# Designing a minibinder for intraflagellar transport protein 20

The surface this binder covers is a long stretch of helix, part hydrophobic and part polar, on intraflagellar transport protein 20 from Ciliophora. The binder has 87 residues and two main helices.

Target sequence, possibly one domain of the protein: MSQNAAVAITFDDNNQIRVLEADKYKETENLKNESLSFLKKIVNFNETVEGVIDVLNTQAHRIENEKLKSVGVRNKIEGESESRKRKAQELQSLINEKKMELERLQTEYELLLKVTAGQKLLIDKLTNNES

Starting binder: MEENLARLEALERSLEEKQGRVARILRNARRRRAEMDDDDDDDDIAAVDALIRNSRILLIGIAQLLDDVRAVIRFARAYIAFPRANN

Predicted structure:
């Protein structure tokens, strides 16, 4: 319990004391703080999306490069299956590393969505109550 | 509030641009998948399917967030235009 910001006292038109002005004023300050926190989270999400898009583009380029390589490999298949096996294992390791990175970013995104959903409920209350 | 509105509008535009980029990735991945058949390696097919799935998930997330950002923008514009029906 703290007196520092507990009560602001005013008089309404009927000379009644309005304690709710203090609560209304604090609620407005909380809403400003929640709006700023929401903005920061949107900025962070936007940056996270950029990272995920870069990973998706890397996967897309890998898929296209594997298509182009198949023509060259067919011409060389007559005697080089061992080297192909090692190369395929290296590529698979890289794919797995990128898949793990994507899963990590998706997990961060899902956590941000949960926070954003909570803030949307608050914003919806503000929109419905303020209007 | 007006500074935050401008930042939100910039974020809206940035997310719309990203939405377009993800949509292109998804379209290209679907076109690639349609070109694949039984002769293609199972690992290659799985990689394309994963790209499609991940692109769809991200696109849905961006769309949901854009809805939220647009709702906040509408609220902020109404507040500035009519600083409370507080009168």
């Amino acid at each position: 319990m703290s007196q520092n910001a507990a009560v602001a006292i005013t008089f309404d038109d009927n000379n009644q004391i309005r304690v709710l002005e203090a609560d209304k004023y604090k609620e407005t300050e909380n809403l400003k703080n929640e709006s700023l926190s929401f903005l920061k989270k949107i900025v962070n999400f936007n940056e996270t999306v950029e990272g995920v898009i870069d990973v998706l583009n890397t996967q897309a380029h890998r898929i296209e490069n594997e298509k182009l390589k198949s023509v060259g490999v067919r011409n060389k298949i007559e005697g080089e299956s061992e080297s192909r096996k090692r190369k395929a294992q290296e590529l698979q390791s890289l794919i797995n590393e990128k898949k793990m990175e994507l899963e990590r970013l998706q997990t961060e995104y899902e956590l941000l969505l949960k926070v954003t959903a909570g803030q949307k409920l608050l914003i919806d209350k503000l929109t419905n109550n303020e209007s | 509030m007006e500074e935050n509105l401008a930042r939100l509008e910039a974020l809206e535009r940035s997310l719309e641009e990203k939405q377009g980029r993800v949509a292109r990735i998804l379209r290209n991945a679907r076109r690639r998948r349609a070109e694949m058949d039984d002769d293609d390696d199972d690992d290659d097919i799985a990689a394309v399917d994963a790209l499609i799935r991940n692109s769809r998930i991200l696109l849905i997330g961006i769309a949901q967030l854009l809805d939220d950002v647009r709702a906040v923008i509408r609220f902020a514009r109404a507040y500035i235009a009519f600083p409370r029906a507080n009168n």

All structures and mutation effects here come from computer prediction, not measurement. Each trial mutates the template, meaning the best binder so far, and is compared with it.

## Trial 1

Would N to I at position 4, with P to E at position 83, be a step backward for this binder?

Result: No, a predicted step forward. In the first helix, N4 lies against target L39, whereas I4 meets target S35 and L36. The binder resettles, and its L8 and V69 gain target F38. Position 83 makes no lasting contact either way. Better hydrophobic packing is a plausible cause, though neither mutation is tested alone. Both enter the template.

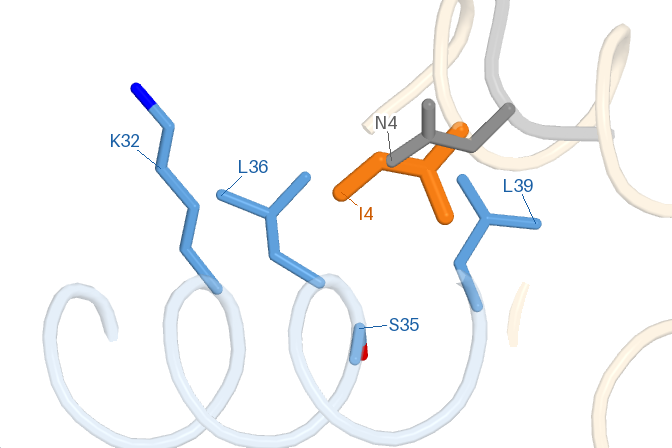
N to I at position 4 near target K32, S35, L36 and L39, with the old side chain gray, the new one orange and target residues blue. Each close-up shows one of several predicted models, with close polar atoms joined by dashes; the text follows the consensus of the predictions, so the two can differ.

## Trial 2

Does Y to F at position 79 bring about stronger binding than the template's?

Result: No, predicted binding is about the same. Y79, in the second helix, only grazes target T28. Without the hydroxyl, the ring rests on target T28 and L31, but binder L15 loses target F45, perhaps offsetting the gain. The template stands.

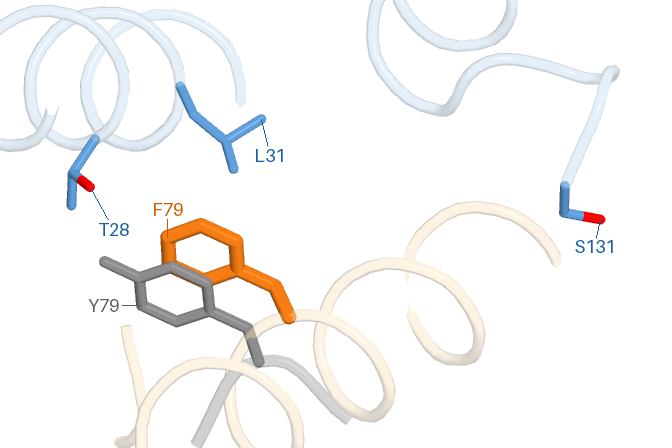
Y to F at position 79, with target T28, L31 and S131.

## Trial 3

After L to I at position 51 and D to N at position 68, does the binder hold the target more or less avidly?

Result: Far less avidly, the prediction suggests, and the variant cannot be placed reliably. In the template's second helix, L51 nestles against target L56, A60 and I63, while D68 makes only glancing contacts. Isoleucine branches closer to the backbone and may fit poorly, but this trial cannot separate the mutations. Neither is kept.

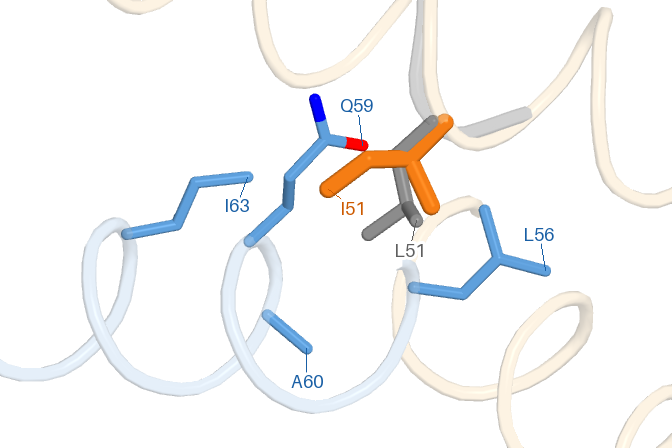
L to I at position 51, laid onto the earlier design's pose, with target L56, Q59, A60 and I63.

## Trial 4

Does L to Q at position 11 give a binder at least as good as the template?

Result: Yes, it is predicted to surpass it. L11, in the first helix, contacts target L39, I42, V43 and N46. Q11 gives up L39, keeps I42 and V43, and hydrogen bonds to N46. Glutamine seems to suit this mixed patch, with a nonpolar stem for packing and an amide tip for the asparagine. Q11 joins the template.

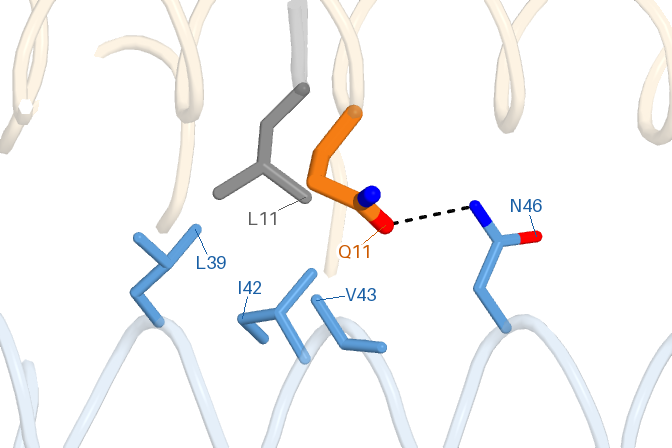
L to Q at position 11, with target L39, I42, V43 and N46.

## Trial 5

What does Q to A at position 11, with N to S at position 87, do to affinity?

Result: It lowers predicted affinity sharply. A11 only brushes target I42 and N46, losing glutamine's packing and hydrogen bond. Position 87, the binder's last, has no regular contact in either form, so the shorter side chain at 11 is the likelier cause. Both mutations are dropped.

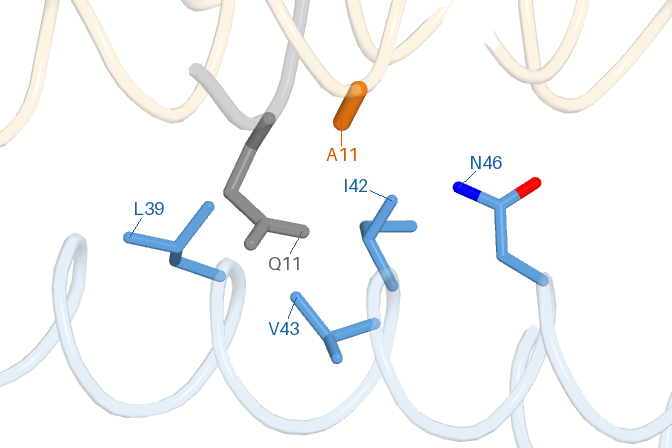
Q to A at position 11, with target L39, I42, V43 and N46.

## Trial 6

Would A to S at position 47, with N to D at position 86, set the binder back?

Result: No, in the prediction it stands still. S47, in the second helix, keeps alanine's contact with target I63 and adds a hydrogen bond to target R62. D86 loses a faint touch on target K24. The new bond may do little more than replace bonds to water. The template is unchanged.

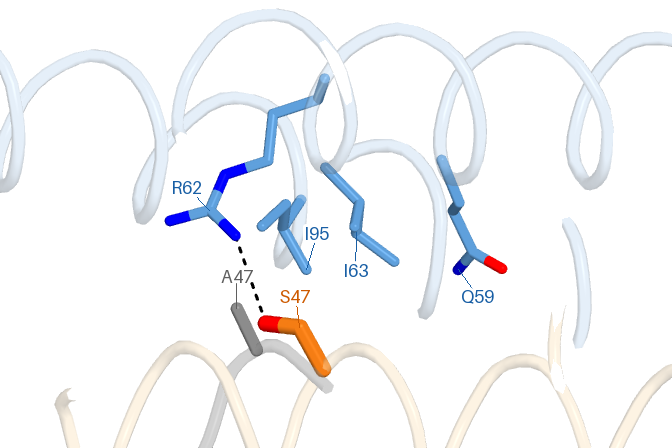
A to S at position 47, with target Q59, R62, I63 and I95.

## Trial 7

Does L to Y at position 8, with V to I at position 69, strengthen binding?

Result: No, modelled binding matches the template's. Y8 keeps leucine's contacts with target F38 and L39, adds S35 and I42, and hydrogen bonds to the S35 backbone. I69 retains target I42 but loses F38, as does binder V72 when the binder repositions. Gains and losses may cancel, and neither mutation is kept.

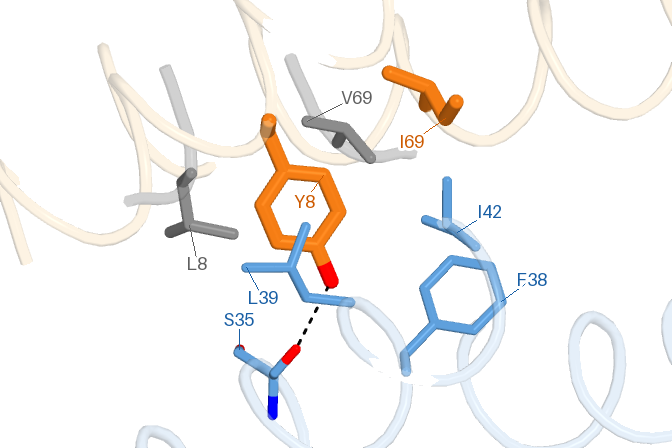
L to Y at position 8 and V to I at position 69, with target S35, F38, L39 and I42.

## Trial 8

After G to N at position 61, is binding more or less avid?

Result: Apparently neither, as predicted binding looks unchanged. The backbone of G61, in the second helix, hydrogen bonds to target Y109, while N61 has no consistent partner. That bond therefore seems dispensable. The template keeps G61.

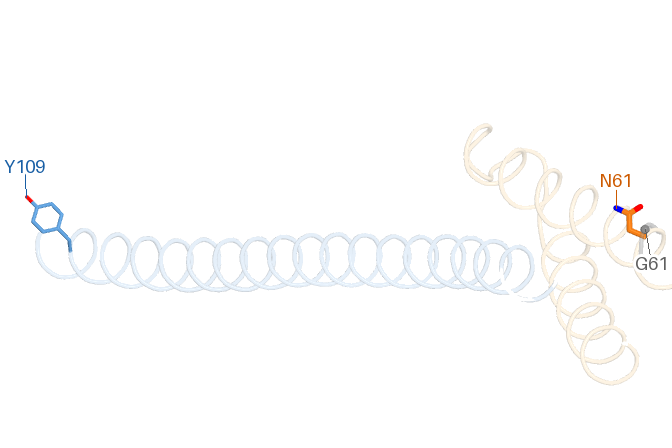
G to N at position 61, with target Y109.

## Trial 9

Does D to A at position 68 clear the bar set by the template?

Result: Yes, it is predicted to match it. D68 lies against target T116, while A68 meets target F38 and Y109. A methyl group suits aromatic neighbors, but the exchange brings no clear gain and is not adopted.

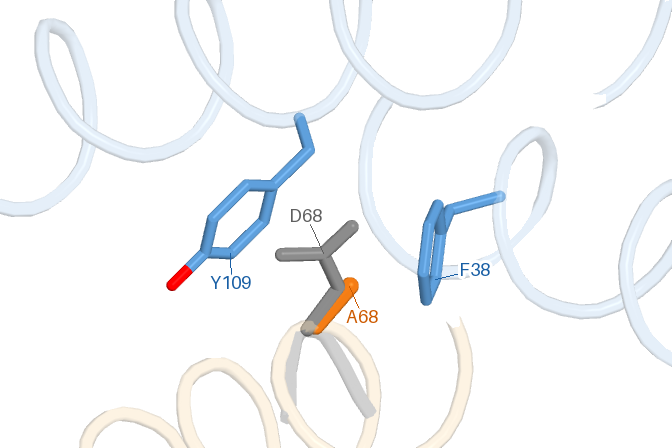
D to A at position 68, with the old binder laid onto the new pose, near target F38 and Y109.

## Trial 10

What does E to K at position 83 do to affinity?

Result: It leaves predicted affinity about the same. E83, late in the second helix, skims target T28, and K83 makes no persistent contact. Charge probably matters little this far toward the edge. E83 stays.

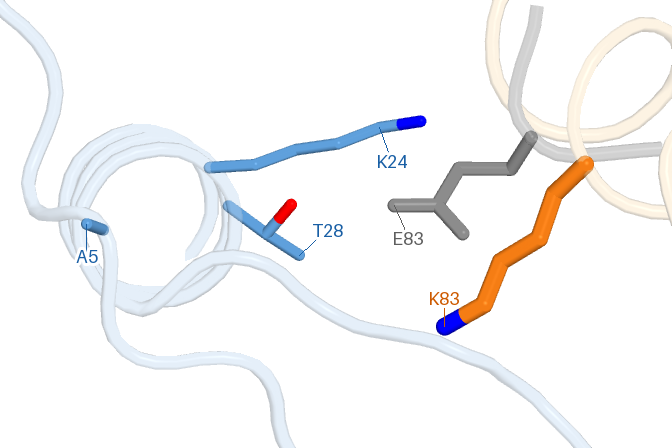
E to K at position 83, with target A5, K24 and T28.

## Trial 11

Would D to N at position 68, with F to L at position 75, be a step backward?

Result: No, the predicted change is negligible. Position 68 moves from target T116 to F38. F75 contacts target L31 and I123, whereas the smaller L75 meets T116. N68 is tolerated here, which points toward I51 as the problem in trial 3, although the accompanying residues differ. The template stands.

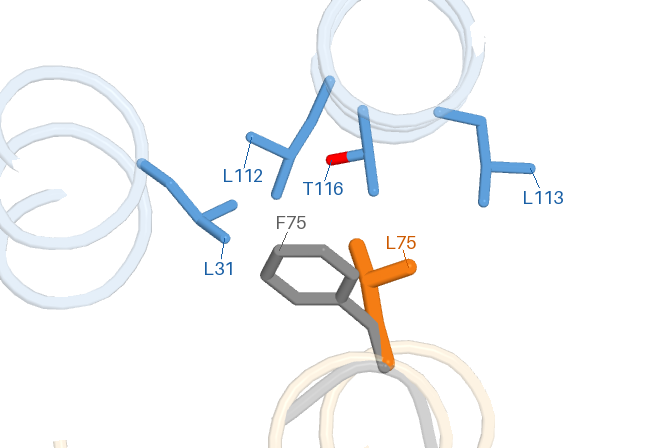
F to L at position 75, with the old binder laid onto the new pose, near target L31, L112, L113 and T116.

## Trial 12

Does D to V at position 68, with V to L at position 69, bring stronger binding?

Result: No, computed binding stays level. The binder moves, and V68 trades target T116 for F38 and Y109. L69 only grazes target F38, where V69 rests on both F38 and I42. One position may gain what its neighbor loses. Neither mutation is kept.

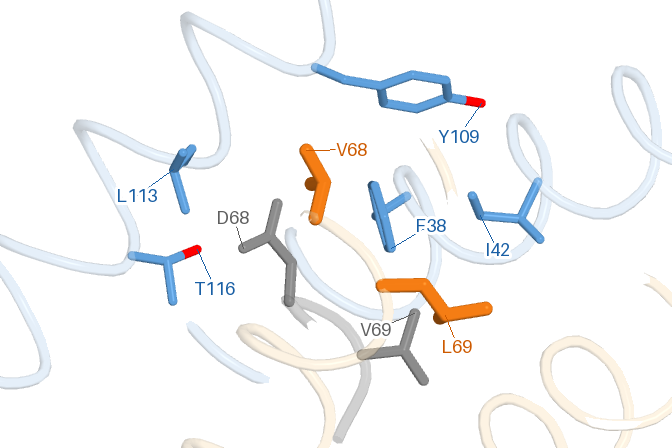
D to V at position 68 and V to L at position 69, with target F38, I42, Y109, L113 and T116.

## Trial 13

After L to Y at position 8 and A to N at position 78, does the binder hold on more or less avidly?

Result: Neither, by the prediction. Y8 again spreads beyond target F38 and L39 to S35 and I42, now hydrogen bonding to the backbones of S35 and L39. Position 78 stays clear of the target. As in trial 7, the binder adjusts and its I4 loses target S35, so the larger ring may come at a price. The template remains.

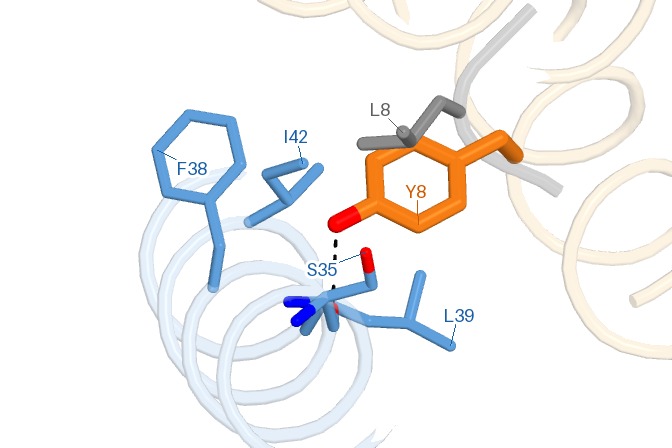
L to Y at position 8, with target S35, F38, L39 and I42.

## Trial 14

Is the variant with I to N at position 4 and K to R at position 18 at least as good as the template?

Result: No, it is predicted to fall far short. N4 leaves target K32, S35 and L36 for L39. R18, in the first helix, keeps lysine's hydrogen bond to target N46, salt bridge with E50 and packing against V49 and I53, adding a bond to the N46 backbone. Together with trial 1, this suggests that losing I4 is costly, but arginine's bulk could contribute. Both are discarded.

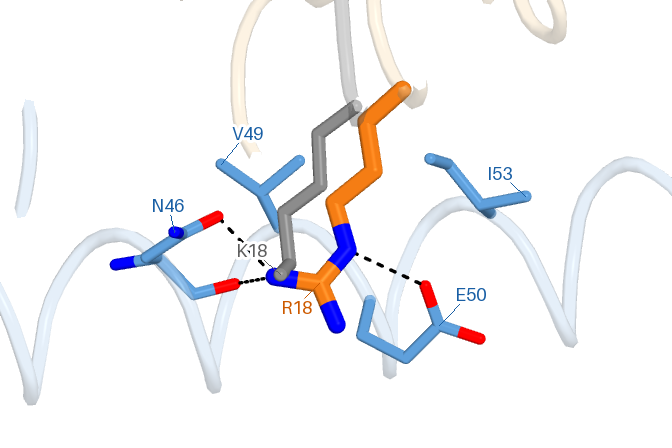
K to R at position 18, with target N46, V49, E50 and I53.

## Trial 15

What does Q to A at position 11, with K to Y at position 18, do to affinity?

Result: Predicted affinity falls steeply, and no dependable binding arrangement emerges. Q11 and K18 both hydrogen bond to target N46 in the template. Alanine cannot make glutamine's bond, and tyrosine cannot replace lysine's salt bridge with target E50. Since A11 also appears in the large loss of trial 5, tyrosine's share is unknown. Neither is kept.

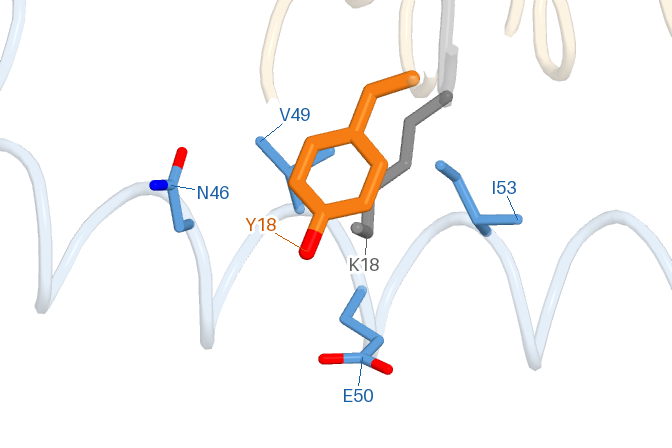
K to Y at position 18, with target N46, V49, E50 and I53.

## Trial 16

Would D to Y at position 68, with N to L at position 86, cost the binder ground?

Result: No, it is predicted to stay level. Y68 leaves target T116 and reaches I42, Y109 and L112, while L86 loses the slight touch on target K24. Binder D43 gains a salt bridge with target K85, and binder Q64 a hydrogen bond to target Q106. The contacts do not explain the lack of gain. The template stands.

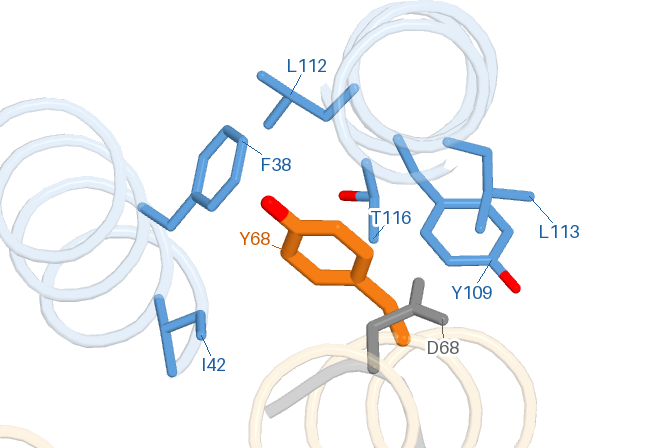
D to Y at position 68, with target F38, I42, Y109, L112, L113 and T116.

## Trial 17

Does D to A at position 68, with A to L at position 76, strengthen binding?

Result: Yes, stronger binding is predicted. A68 exchanges target T116 for F38 and L113. L76 just reaches target S35, where A76 has no regular contact. A68 alone is neutral in trial 9, so L76 appears to matter, by itself or in combination. Its slight contact does little to explain why. Both mutations enter the template.

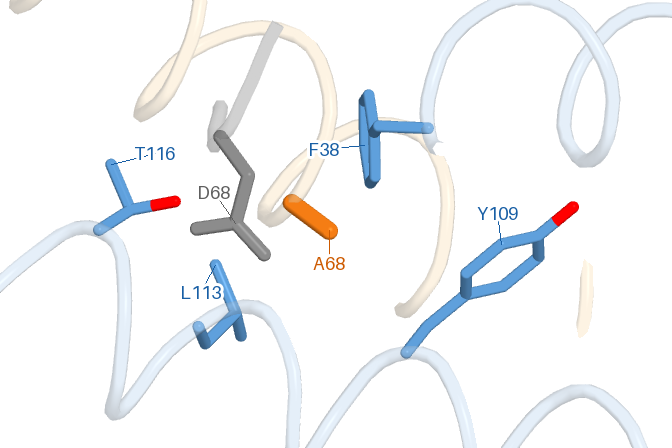
D to A at position 68, with target F38, Y109, L113 and T116.

## Trial 18

After S to M at position 55, is binding more or less avid?

Result: Less avid, according to the prediction. S55, in the second helix, only skims target L56, while M55 presses against it. Binder I25 and N54 gain contacts, but binder R21 loses target I53. The long side chain may crowd the interface. S55 stays.

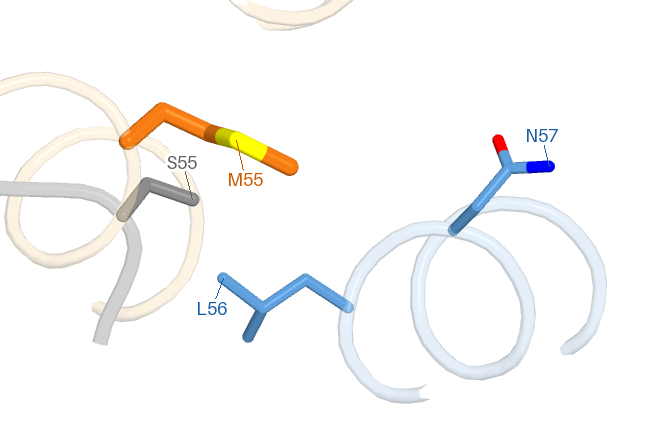
S to M at position 55, with target L56 and N57.

## The best design

The best design comes from trial 17 and differs from the start at I4, Q11, A68, L76 and E83. Its interface is modelled with confidence, and it is predicted to bind far better than the starting binder.

Final binder: MEEILARLEAQERSLEEKQGRVARILRNARRRRAEMDDDDDDDDIAAVDALIRNSRILLIGIAQLLDAVRAVIRFLRAYIAFERANN

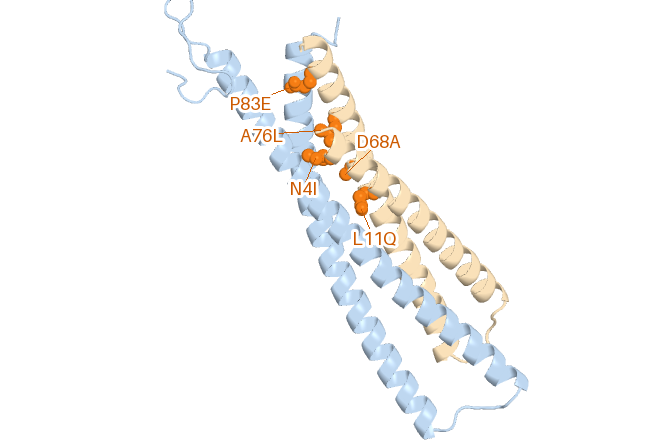
The whole final complex, with the target pale blue, the binder pale orange and side chains that differ from the start as orange spheres.

## What this target wants

The predictions favor a polar cluster around target N46 and E50, flanked by hydrophobic packing. Binder Q11, S14 and K18 hydrogen bond to N46, while binder K18 and R21 form salt bridges with E50. Position 11 does best with a side chain that both packs and hydrogen bonds. Lysine remains the safest choice at 18, though its replacements are never tested alone.

On one flank, the predictions favor isoleucine at binder position 4, against target S35 and L36, with binder L8, V69 and V72 around target F38. On the other, they favor keeping L51 against target L56, A60 and I63, and a small residue at 55. Position 68 accepts varied side chains, with alanine there and leucine at 76 the best pairing tried. Positions 61 and 83 appear forgiving.

The changes to avoid, on these predictions, are methionine at 55 and probably alanine at 11, asparagine at 4 and isoleucine at 51, the last three judged from paired mutations. Extra contacts alone, such as tyrosine supplies at 8 or 68, do not ensure stronger predicted binding.